The starting design was an antibody Fv directed against the bacterial flagellar protein FlbD. All structures and binding effects described here were computed, and none was measured.

Target sequence: MIKVTDFSNNEKYLNPDLIEKMELIPDTLLTLTSGRNIIVREGPSVIIERIVDFRKKCNEKISNPLSIPVEKRQEKEIIEKQ

Starting design: VH: QVQLQQSGPELVKPGASVKISCKASGYSSLLYIINWVKQRPGQGLEWIGRIIMISGSTNYSEKFKGKATLTADKSSSTAYMHLSSLTSVDSAVYFCARRSLDDDSPNDNPYWGQGTSVTVSS VL: DILLTQSPAILSVSPGERVSLSCRASQSVSEALHWYQQRTNGSPRPLIKYADELESGIPSRFSGSGSGTDFTLNINSVESEDIADYFCQQKYGDLSTFGAGTKLELK

The predicted pose of the binder on its target:
């Protein structure tokens, strides 16, 4: 789930797999796979960044949790790989 | 009450053009779509196209590409449809209809204008 | 273009009958199927949005169902004021189309 902010400034959480396209007008119009449209305050680049961050977190949870202390020491190396 | 006001009836000759207006009265938001719909006497509804008011972005039915041009004046909250090269098959009532661009927006039922009659007579 | 086929073209009914009007899409439109009522010389009146969501102020005797390609508008007890033409519209993606309509008339 990714956080988005509607035009009334209410926070919502959206399944990014349901986003079919994004348009800038000048706020972001999300077209969902149901055919519904929603307007969000975040720009498309912010939405994309949140999707990327969500998927990175999913990959970290797949990795072996027993190596977690190493993650903090190697954070600089992980950033460079990305 | 009246939320979409369309321009009055048009009686024109073949080959002429016409520009129909659709003024949204009231509130400051431009976050809505204006759809344009054609209805010939005794017949069904035909979708012409739509315009997103805030951006001016348009989409058209293939049948009406080259026939209809949709524009918007954001300062007056008025949408326009220009119909070119009129012939008898263009004689119809033309509706504009407003729908919220945001489906999560509360309270906006779609609203339809009263219709504009265009008669092309030779 | 997505073709919408409405059936029947004309339906004759008596007050109090239950009726079902069909709208079939040539390809999936997901939930993006809407219903309108149009009385003689009137503007279309929105009835149902997104297949089954009743518009504000529409009597509860109206209901909608369906998804994908097959959609139904139901009137569970027809009243004389329900005599009108009924149209379906799809709004999937950037383009829209209407069905040809069903004329509901008194026997």

Residues are numbered sequentially along each chain, without an antibody numbering scheme.

The Fv sat with its heavy-chain CDR3 along a target strand. Heavy-chain Asp103 made hydrogen bonds to the backbone of the target's Asn37, and heavy-chain Asp104 formed a salt bridge with the target's Lys12. Heavy-chain Leu31, Ile54, Ser55, Leu101 and Asp102 covered a mostly hydrophobic surface that included the target's Phe7, Ile25, Pro26, Leu29, Ile38 and Ile39. Light-chain Glu31, Tyr50 and Glu53 gathered around the target's Arg36, while light-chain Asp94 paired with the target's Lys21. This design was the first baseline, meaning the best design so far, on which each trial was built.

## Trial 1: heavy-chain 55 and light-chain 32

The mutant combining heavy-chain serine 55 to alanine with light-chain alanine 32 to leucine was predicted to bind far less avidly than the baseline. Ser55, in CDR2, had rested against the target's Ile25, and Ala32, in CDR1, had just grazed the target's Ser34 and Gly35. The mutant could not be placed reliably on the target. Leucine may have been too large to sit so near that loop, though the two mutations were not separated.

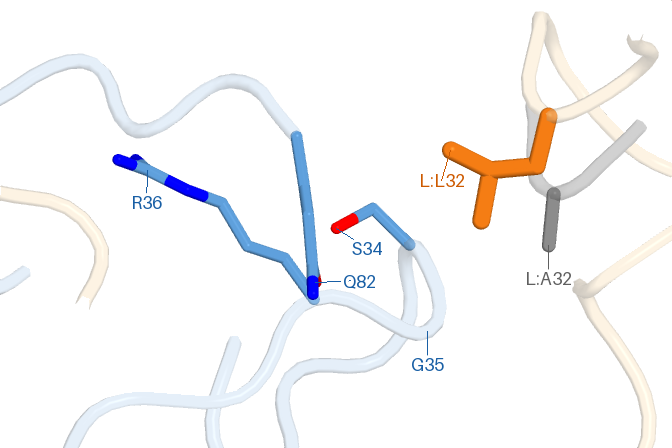
Light-chain alanine 32 to leucine near the target's Ser34, Gly35 and Arg36, with the old side chain gray, the new one orange and target residues blue. In every panel, a dashed line is a polar contact in that particular model; some don't hold up in repeat predictions, and the text doesn't count them.

## Trial 2: light-chain 50 and 92

With light-chain tyrosine 50 to histidine and tyrosine 92 to lysine, predicted affinity held about steady. In CDR2, His50 kept the tyrosine's contact with the target's Arg36 but not with Gly35. In CDR3, where Tyr92 had made only glancing contacts, Lys92 formed a salt bridge with the target's Glu20 and a hydrogen bond to the Thr33 backbone.

Light-chain Ser30 also gained a bond to that backbone, while light-chain Glu31 lost its salt bridge with the target's Arg36. Gains and losses may have cancelled, and the baseline stayed.

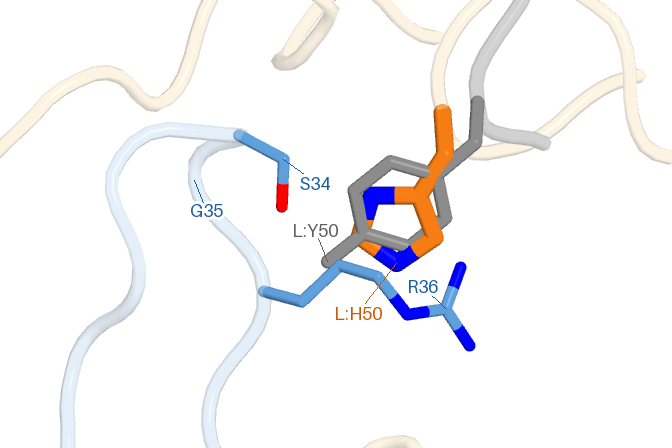
Light-chain tyrosine 50 to histidine beside the target's Ser34, Gly35 and Arg36.

## Trial 3: heavy-chain 101 and light-chain 30

Applied to the baseline, heavy-chain leucine 101 to lysine and light-chain serine 30 to glutamate strongly disfavored predicted binding. Leu101 had nestled among the target's Ile25, Leu29 and Ile39, and Ser30 had touched the target's Ser34. No dependable complex emerged. Burying a charge among aliphatic side chains is costly, which made the lysine a plausible cause, although the glutamate may have contributed.

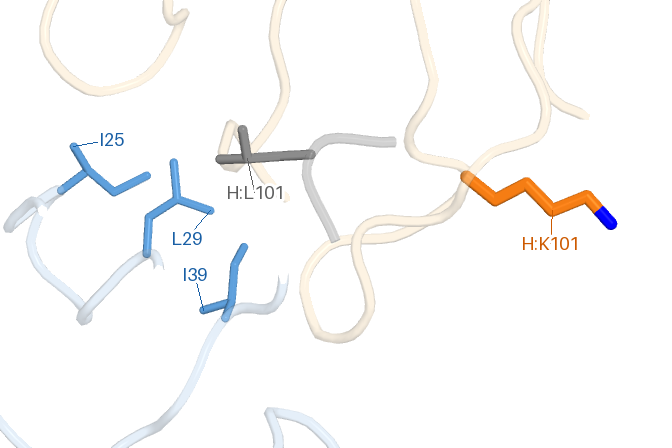
Heavy-chain leucine 101 to lysine, laid onto the earlier design's pose, with the target's Ile25, Leu29 and Ile39.

## Trial 4: heavy-chain 102

Heavy-chain aspartate 102 to methionine gave what was probably a worse binder, according to the prediction. This CDR3 aspartate had lain against the target's Ile38 and Ile39. Methionine would ordinarily suit such neighbors, but the mutant's position on the target was uncertain, and the contacts offered no explanation.

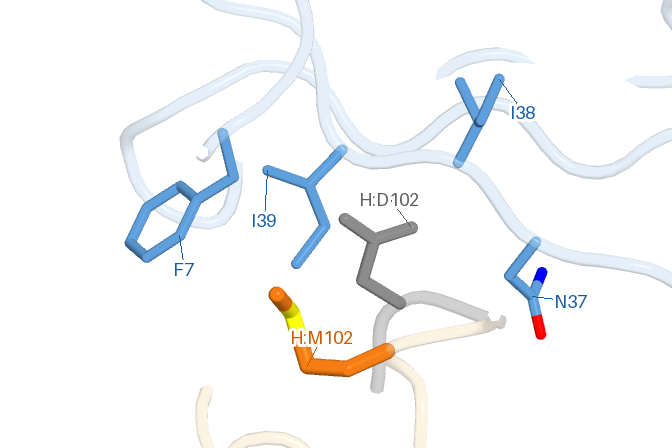
Heavy-chain aspartate 102 to methionine with the target's Phe7, Asn37, Ile38 and Ile39.

## Trial 5: light-chain 30 and 32

The mutant with light-chain serine 30 to isoleucine and alanine 32 to leucine was expected to bind much less tightly than the baseline. Two small CDR1 residues facing the target's Ser34 and Gly35 had become bulky ones, and the model found no convincing way to dock the result. Leu32 had now appeared in two large setbacks, suggesting crowding, though it had a companion mutation each time.

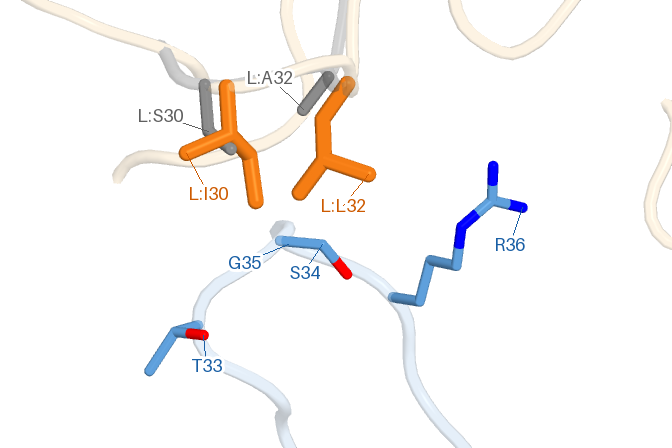
Light-chain serine 30 to isoleucine and alanine 32 to leucine, laid onto the earlier design's pose, by the target's Thr33 to Arg36.

## Trial 6: light-chain 92

When the binder carried light-chain tyrosine 92 to tryptophan, its computed affinity hardly moved. The tyrosine had brushed the target's Glu20, Thr33 and Ser34, whereas the tryptophan made no lasting contact. Elsewhere, heavy-chain Asp104 came close to the target's like-charged Asp6. Position 92 appeared peripheral, and the mutation was not kept.

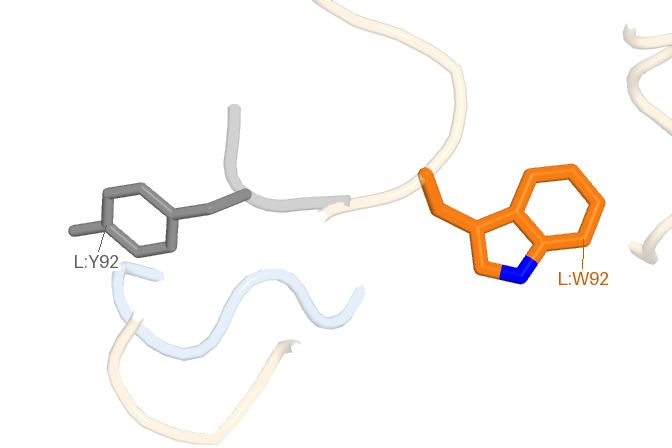
Light-chain tyrosine 92 to tryptophan, with the old binder laid onto the new pose and no target residue near enough to draw.

## Trial 7: light-chain 32

On the baseline, light-chain alanine 32 to histidine sharply disfavored modelled binding. The alanine's slight contact with the target's Ser34 and Gly35 gave way to a complex that could not be positioned with any certainty. This single mutation isolated the site and agreed with both leucine trials. Alanine probably mattered because it was small enough to let the target's loop approach.

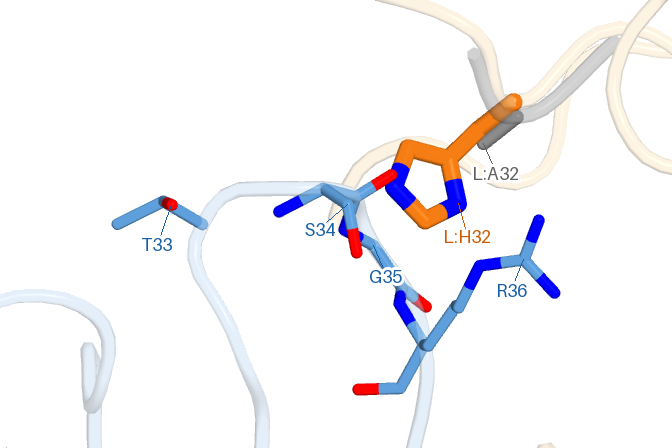
Light-chain alanine 32 to histidine, laid onto the earlier design's pose, next to the target's Thr33 to Arg36.

## Trial 8: heavy-chain 54 and 55

Heavy-chain isoleucine 54 to arginine with serine 55 to asparagine yielded a predicted better binder. Ile54 had contacted the target's Ile25 and Pro26. Arg54 kept the Pro26 contact and added a salt bridge to the target's Asp27, while Asn55 lay against the target's Ile25 as the serine had.

Arginine seemed well suited to this loop, since its carbon chain can cover a proline while its charged tip reaches an acid. Neither mutation was tested alone, and both entered the new baseline.

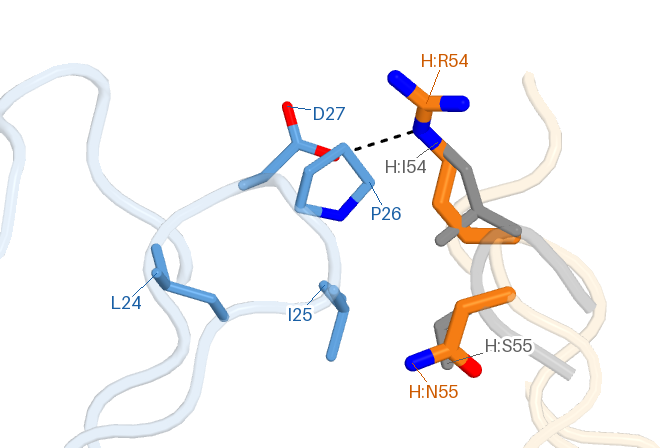
Heavy-chain isoleucine 54 to arginine and serine 55 to asparagine against the target's Leu24, Ile25, Pro26 and Asp27.

## Trial 9: heavy-chain 29

The heavy-chain serine 29 to asparagine mutant was predicted to bind much as the baseline did. Neither side chain at this CDR1 position made consistent contact with the target, so exchanging one small polar group for another presumably changed little. It was not carried forward.

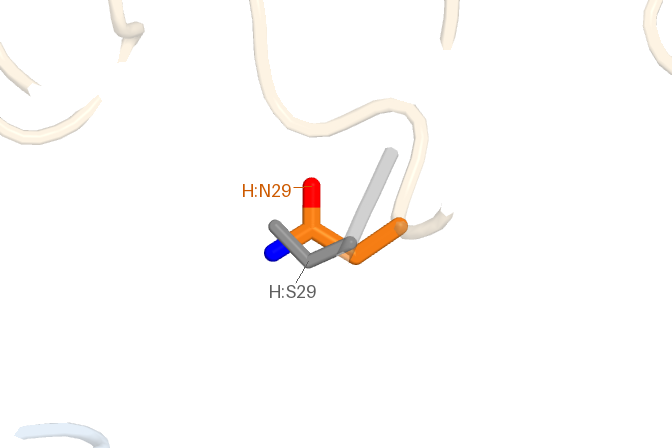
Heavy-chain serine 29 to asparagine, with no target residue close enough to draw.

## Trial 10: light-chain 53 and 94

With light-chain glutamate 53 to threonine and aspartate 94 to tyrosine, expected affinity fell steeply. Glu53, in CDR2, had formed a salt bridge with the target's Arg36, and Asp94, in CDR3, another with the target's Lys21. Thr53 no longer engaged the target, and Tyr94 leaned on the target's Glu23 instead. Losing two charge pairs was the likely cost, though their shares could not be told apart.

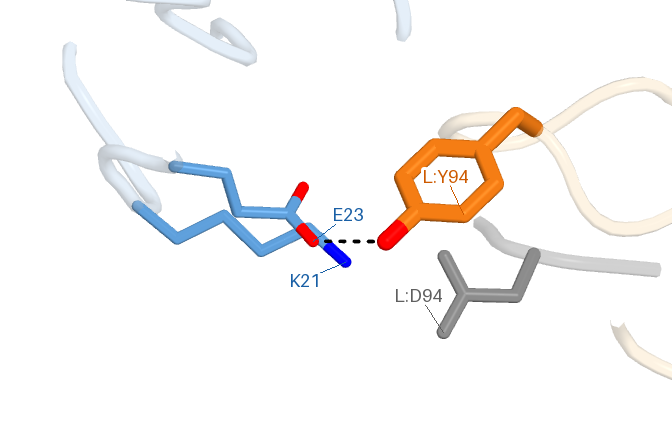
Light-chain aspartate 94 to tyrosine with the target's Lys21 and Glu23.

## Trial 11: light-chain 30 and 53

Introduced together, light-chain serine 30 to proline and glutamate 53 to tyrosine disfavored predicted binding. Pro30 preserved the contact with the target's Ser34, but Tyr53 found no stable partner. The target's Arg36 lost its salt bridges to both light-chain Glu53 and Glu31, and heavy-chain Leu101 lost touch with the target's Leu29. This again suggested that the target's arginine favored nearby acids, although proline might also have disturbed CDR1.

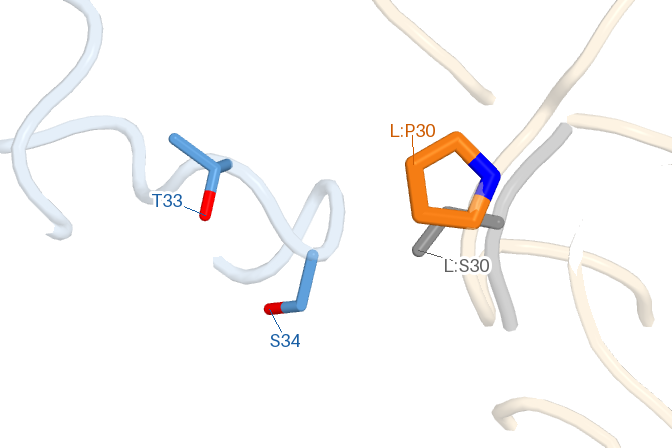
Light-chain serine 30 to proline beside the target's Thr33 and Ser34.

## Trial 12: heavy-chain 102

Heavy-chain aspartate 102 to methionine, now alongside heavy-chain Arg54 and Asn55, was computed to make a better binder. In this baseline the aspartate had touched only the target's Ile39, whereas methionine reached both Ile39 and Phe7. Heavy-chain Leu31 gained contact with the target's Asp27, and heavy-chain Arg99 and Leu101 engaged the target's Asn37, the former through a hydrogen bond.

A flexible, nonpolar side chain seemed to fit this hydrophobic patch, but the same mutation had lowered predicted binding in trial 4. Its benefit therefore depended on the background, perhaps because the CDR2 mutations had steadied the complex. Met102 joined the baseline.

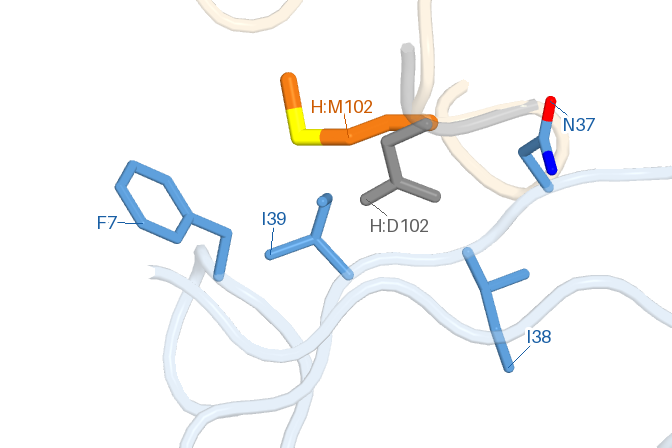
Heavy-chain aspartate 102 to methionine among the target's Phe7, Asn37, Ile38 and Ile39.

## Trial 13: light-chain 30 and 94

The mutant bearing light-chain serine 30 to glycine and aspartate 94 to serine was expected to bind far more weakly than the baseline. The Fv sat differently on the target. Gly30 only skimmed the target's Ser34 and Gly35, and Ser94 exchanged the salt bridge with the target's Lys21 for hydrogen bonds to Glu23. As in trial 10, that bridge may have helped orient the binder, though a more flexible CDR1 could also have been responsible.

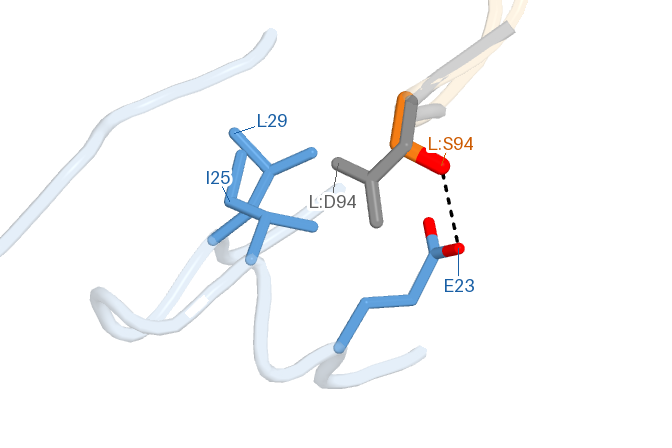
Light-chain aspartate 94 to serine, with the old binder laid onto the new pose, near the target's Glu23, Ile25 and Leu29.

## Trial 14: heavy-chain 103

Once the binder carried heavy-chain aspartate 103 to tyrosine, its modelled affinity dropped sharply. Asp103 had lain against the target's Arg36 and bonded to the Asn37 backbone, in part through its own backbone. Tyrosine spread across the target's Arg36, Asn37 and Ile38 but made neither bond.

Heavy-chain Met102 also lost the target's Phe7 and Ile39, and heavy-chain Leu31 lost the target's Asp27. The aspartate had apparently held CDR3 in register with the strand, which a larger contact surface could not replace.

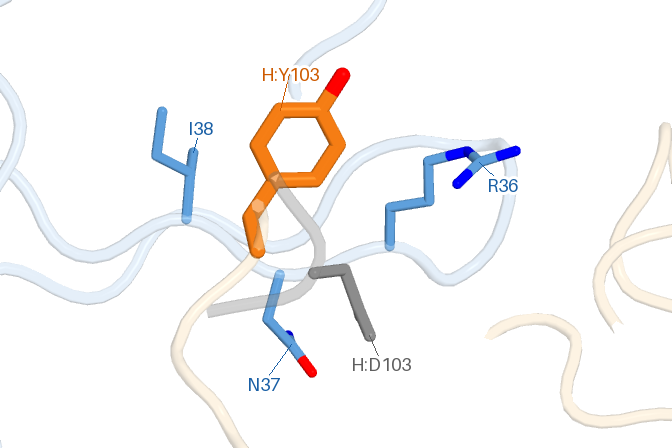
Heavy-chain aspartate 103 to tyrosine along the target's Arg36, Asn37 and Ile38.

## Trial 15: heavy-chain 104 and light-chain 50

Applied to the baseline, heavy-chain aspartate 104 to tyrosine and light-chain tyrosine 50 to arginine heavily disfavored computed binding. Asp104 had paired with the target's Lys12 and touched Ile38, despite lying near the target's Asp6. Tyr50 had rested on the target's Arg36. No trustworthy arrangement was found for the mutant. Removing a salt bridge and placing one arginine beside another could each have done harm.

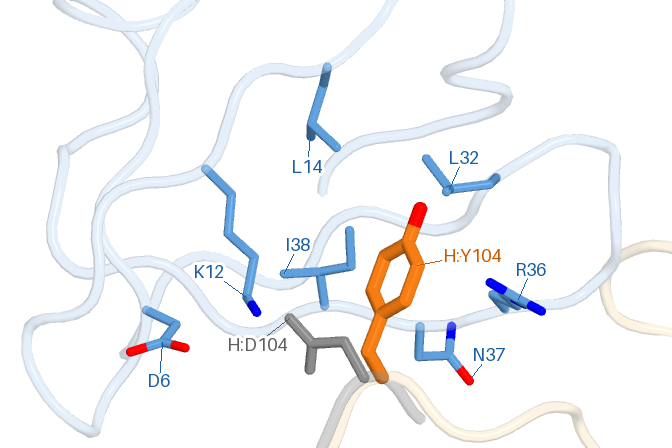
Heavy-chain aspartate 104 to tyrosine with the target's Asp6, Lys12, Arg36 and Ile38 among the surrounding residues.

## Trial 16: heavy-chain 29 and 33

Heavy-chain serine 29 to asparagine with isoleucine 33 to threonine produced a binder predicted to be better. Neither CDR1 position had been in regular contact with the target; afterward Asn29 just reached the target's Phe7, and Thr33 still made no lasting contact. Light-chain Tyr92 gained a hydrogen bond to the target's Glu20, but light-chain Asp94 drew near the target's like-charged Glu23, and heavy-chain Arg99 lost its bond to the target's Asn37.

These shifts did not clearly explain the gain. Asn29 alone had been neutral in trial 9, but on another baseline, so Thr33 could not be given the credit. Both were carried forward.

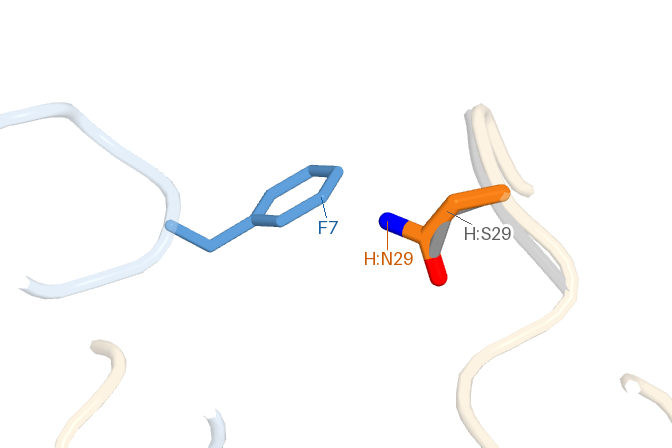
Heavy-chain serine 29 to asparagine near the target's Phe7.

## Trial 17: light-chain 50

The light-chain tyrosine 50 to leucine mutant was predicted to bind far less avidly than the baseline. Tyrosine had lain against the target's Arg36, and with leucine the complex could no longer be modelled reliably. A flat ring can stack against arginine's charged group in a way that leucine cannot. That reading also fitted the tolerated histidine in trial 2 and the setback involving arginine in trial 15.

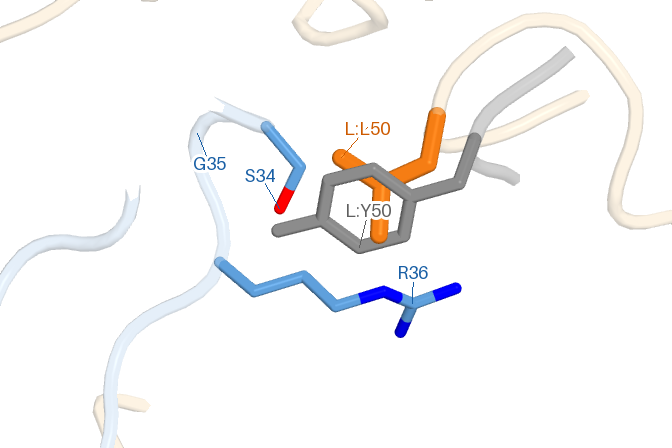
Light-chain tyrosine 50 to leucine by the target's Ser34, Gly35 and Arg36.

## Trial 18: heavy-chain 108

With heavy-chain aspartate 108 to serine, expected affinity stayed about level. This CDR3 position had no persistent target contact before or after, so its charge seemed to matter little. The baseline was retained.

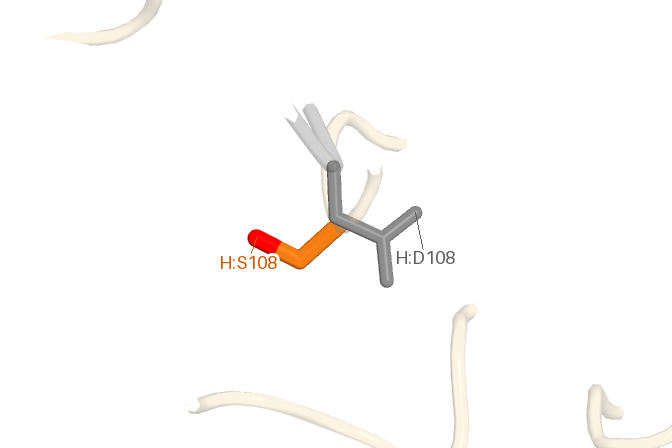
Heavy-chain aspartate 108 to serine, with no target residue within drawing range.

## The final design

The best design came from trial 16. It had a confidently modelled interface and was predicted to bind far better than the start. It carried heavy-chain Asn29, Thr33, Arg54, Asn55 and Met102, with the light chain unchanged.

Final design: VH: QVQLQQSGPELVKPGASVKISCKASGYSNLLYTINWVKQRPGQGLEWIGRIIMRNGSTNYSEKFKGKATLTADKSSSTAYMHLSSLTSVDSAVYFCARRSLMDDSPNDNPYWGQGTSVTVSS VL: DILLTQSPAILSVSPGERVSLSCRASQSVSEALHWYQQRTNGSPRPLIKYADELESGIPSRFSGSGSGTDFTLNINSVESEDIADYFCQQKYGDLSTFGAGTKLELK

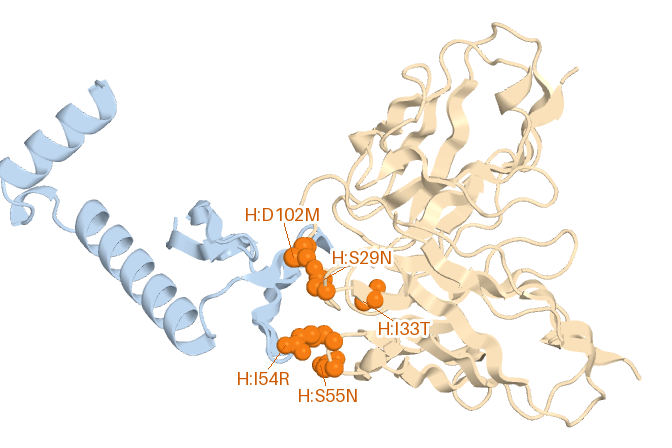
The whole final complex, with the target pale blue, the binder pale orange and the side chains that differ from the start as orange spheres.

## What the target wanted

The predictions favored a heavy-chain CDR3 held against the target's strand, with Asp103 bonding to the backbone of the target's Asn37 and Asp104 paired with the target's Lys12. They favored nonpolar side chains at heavy-chain 101 and 102, over the target's Phe7, Leu29 and Ile39, with heavy-chain Leu31 alongside. Methionine at 102 helped only after heavy-chain Arg54 and Asn55 were in place on the target's Ile25 to Asp27 loop.

On the light chain, the predictions favored an aromatic ring at 50 and a residue as small as alanine at 32. They also leaned toward acids at light-chain 53 and 94, facing the target's Arg36 and Lys21, though that evidence came from paired mutations. Light-chain 92 and heavy-chain 108 tolerated the changes tried.

The changes most clearly disfavored were bulk at light-chain 32, leucine at light-chain 50 and tyrosine at heavy-chain 103. With less certainty, the predictions also argued against putting a charge at heavy-chain 101, replacing light-chain Ser30, or giving up the acids that met the target's Lys12 and Lys21 or the one at light-chain 53.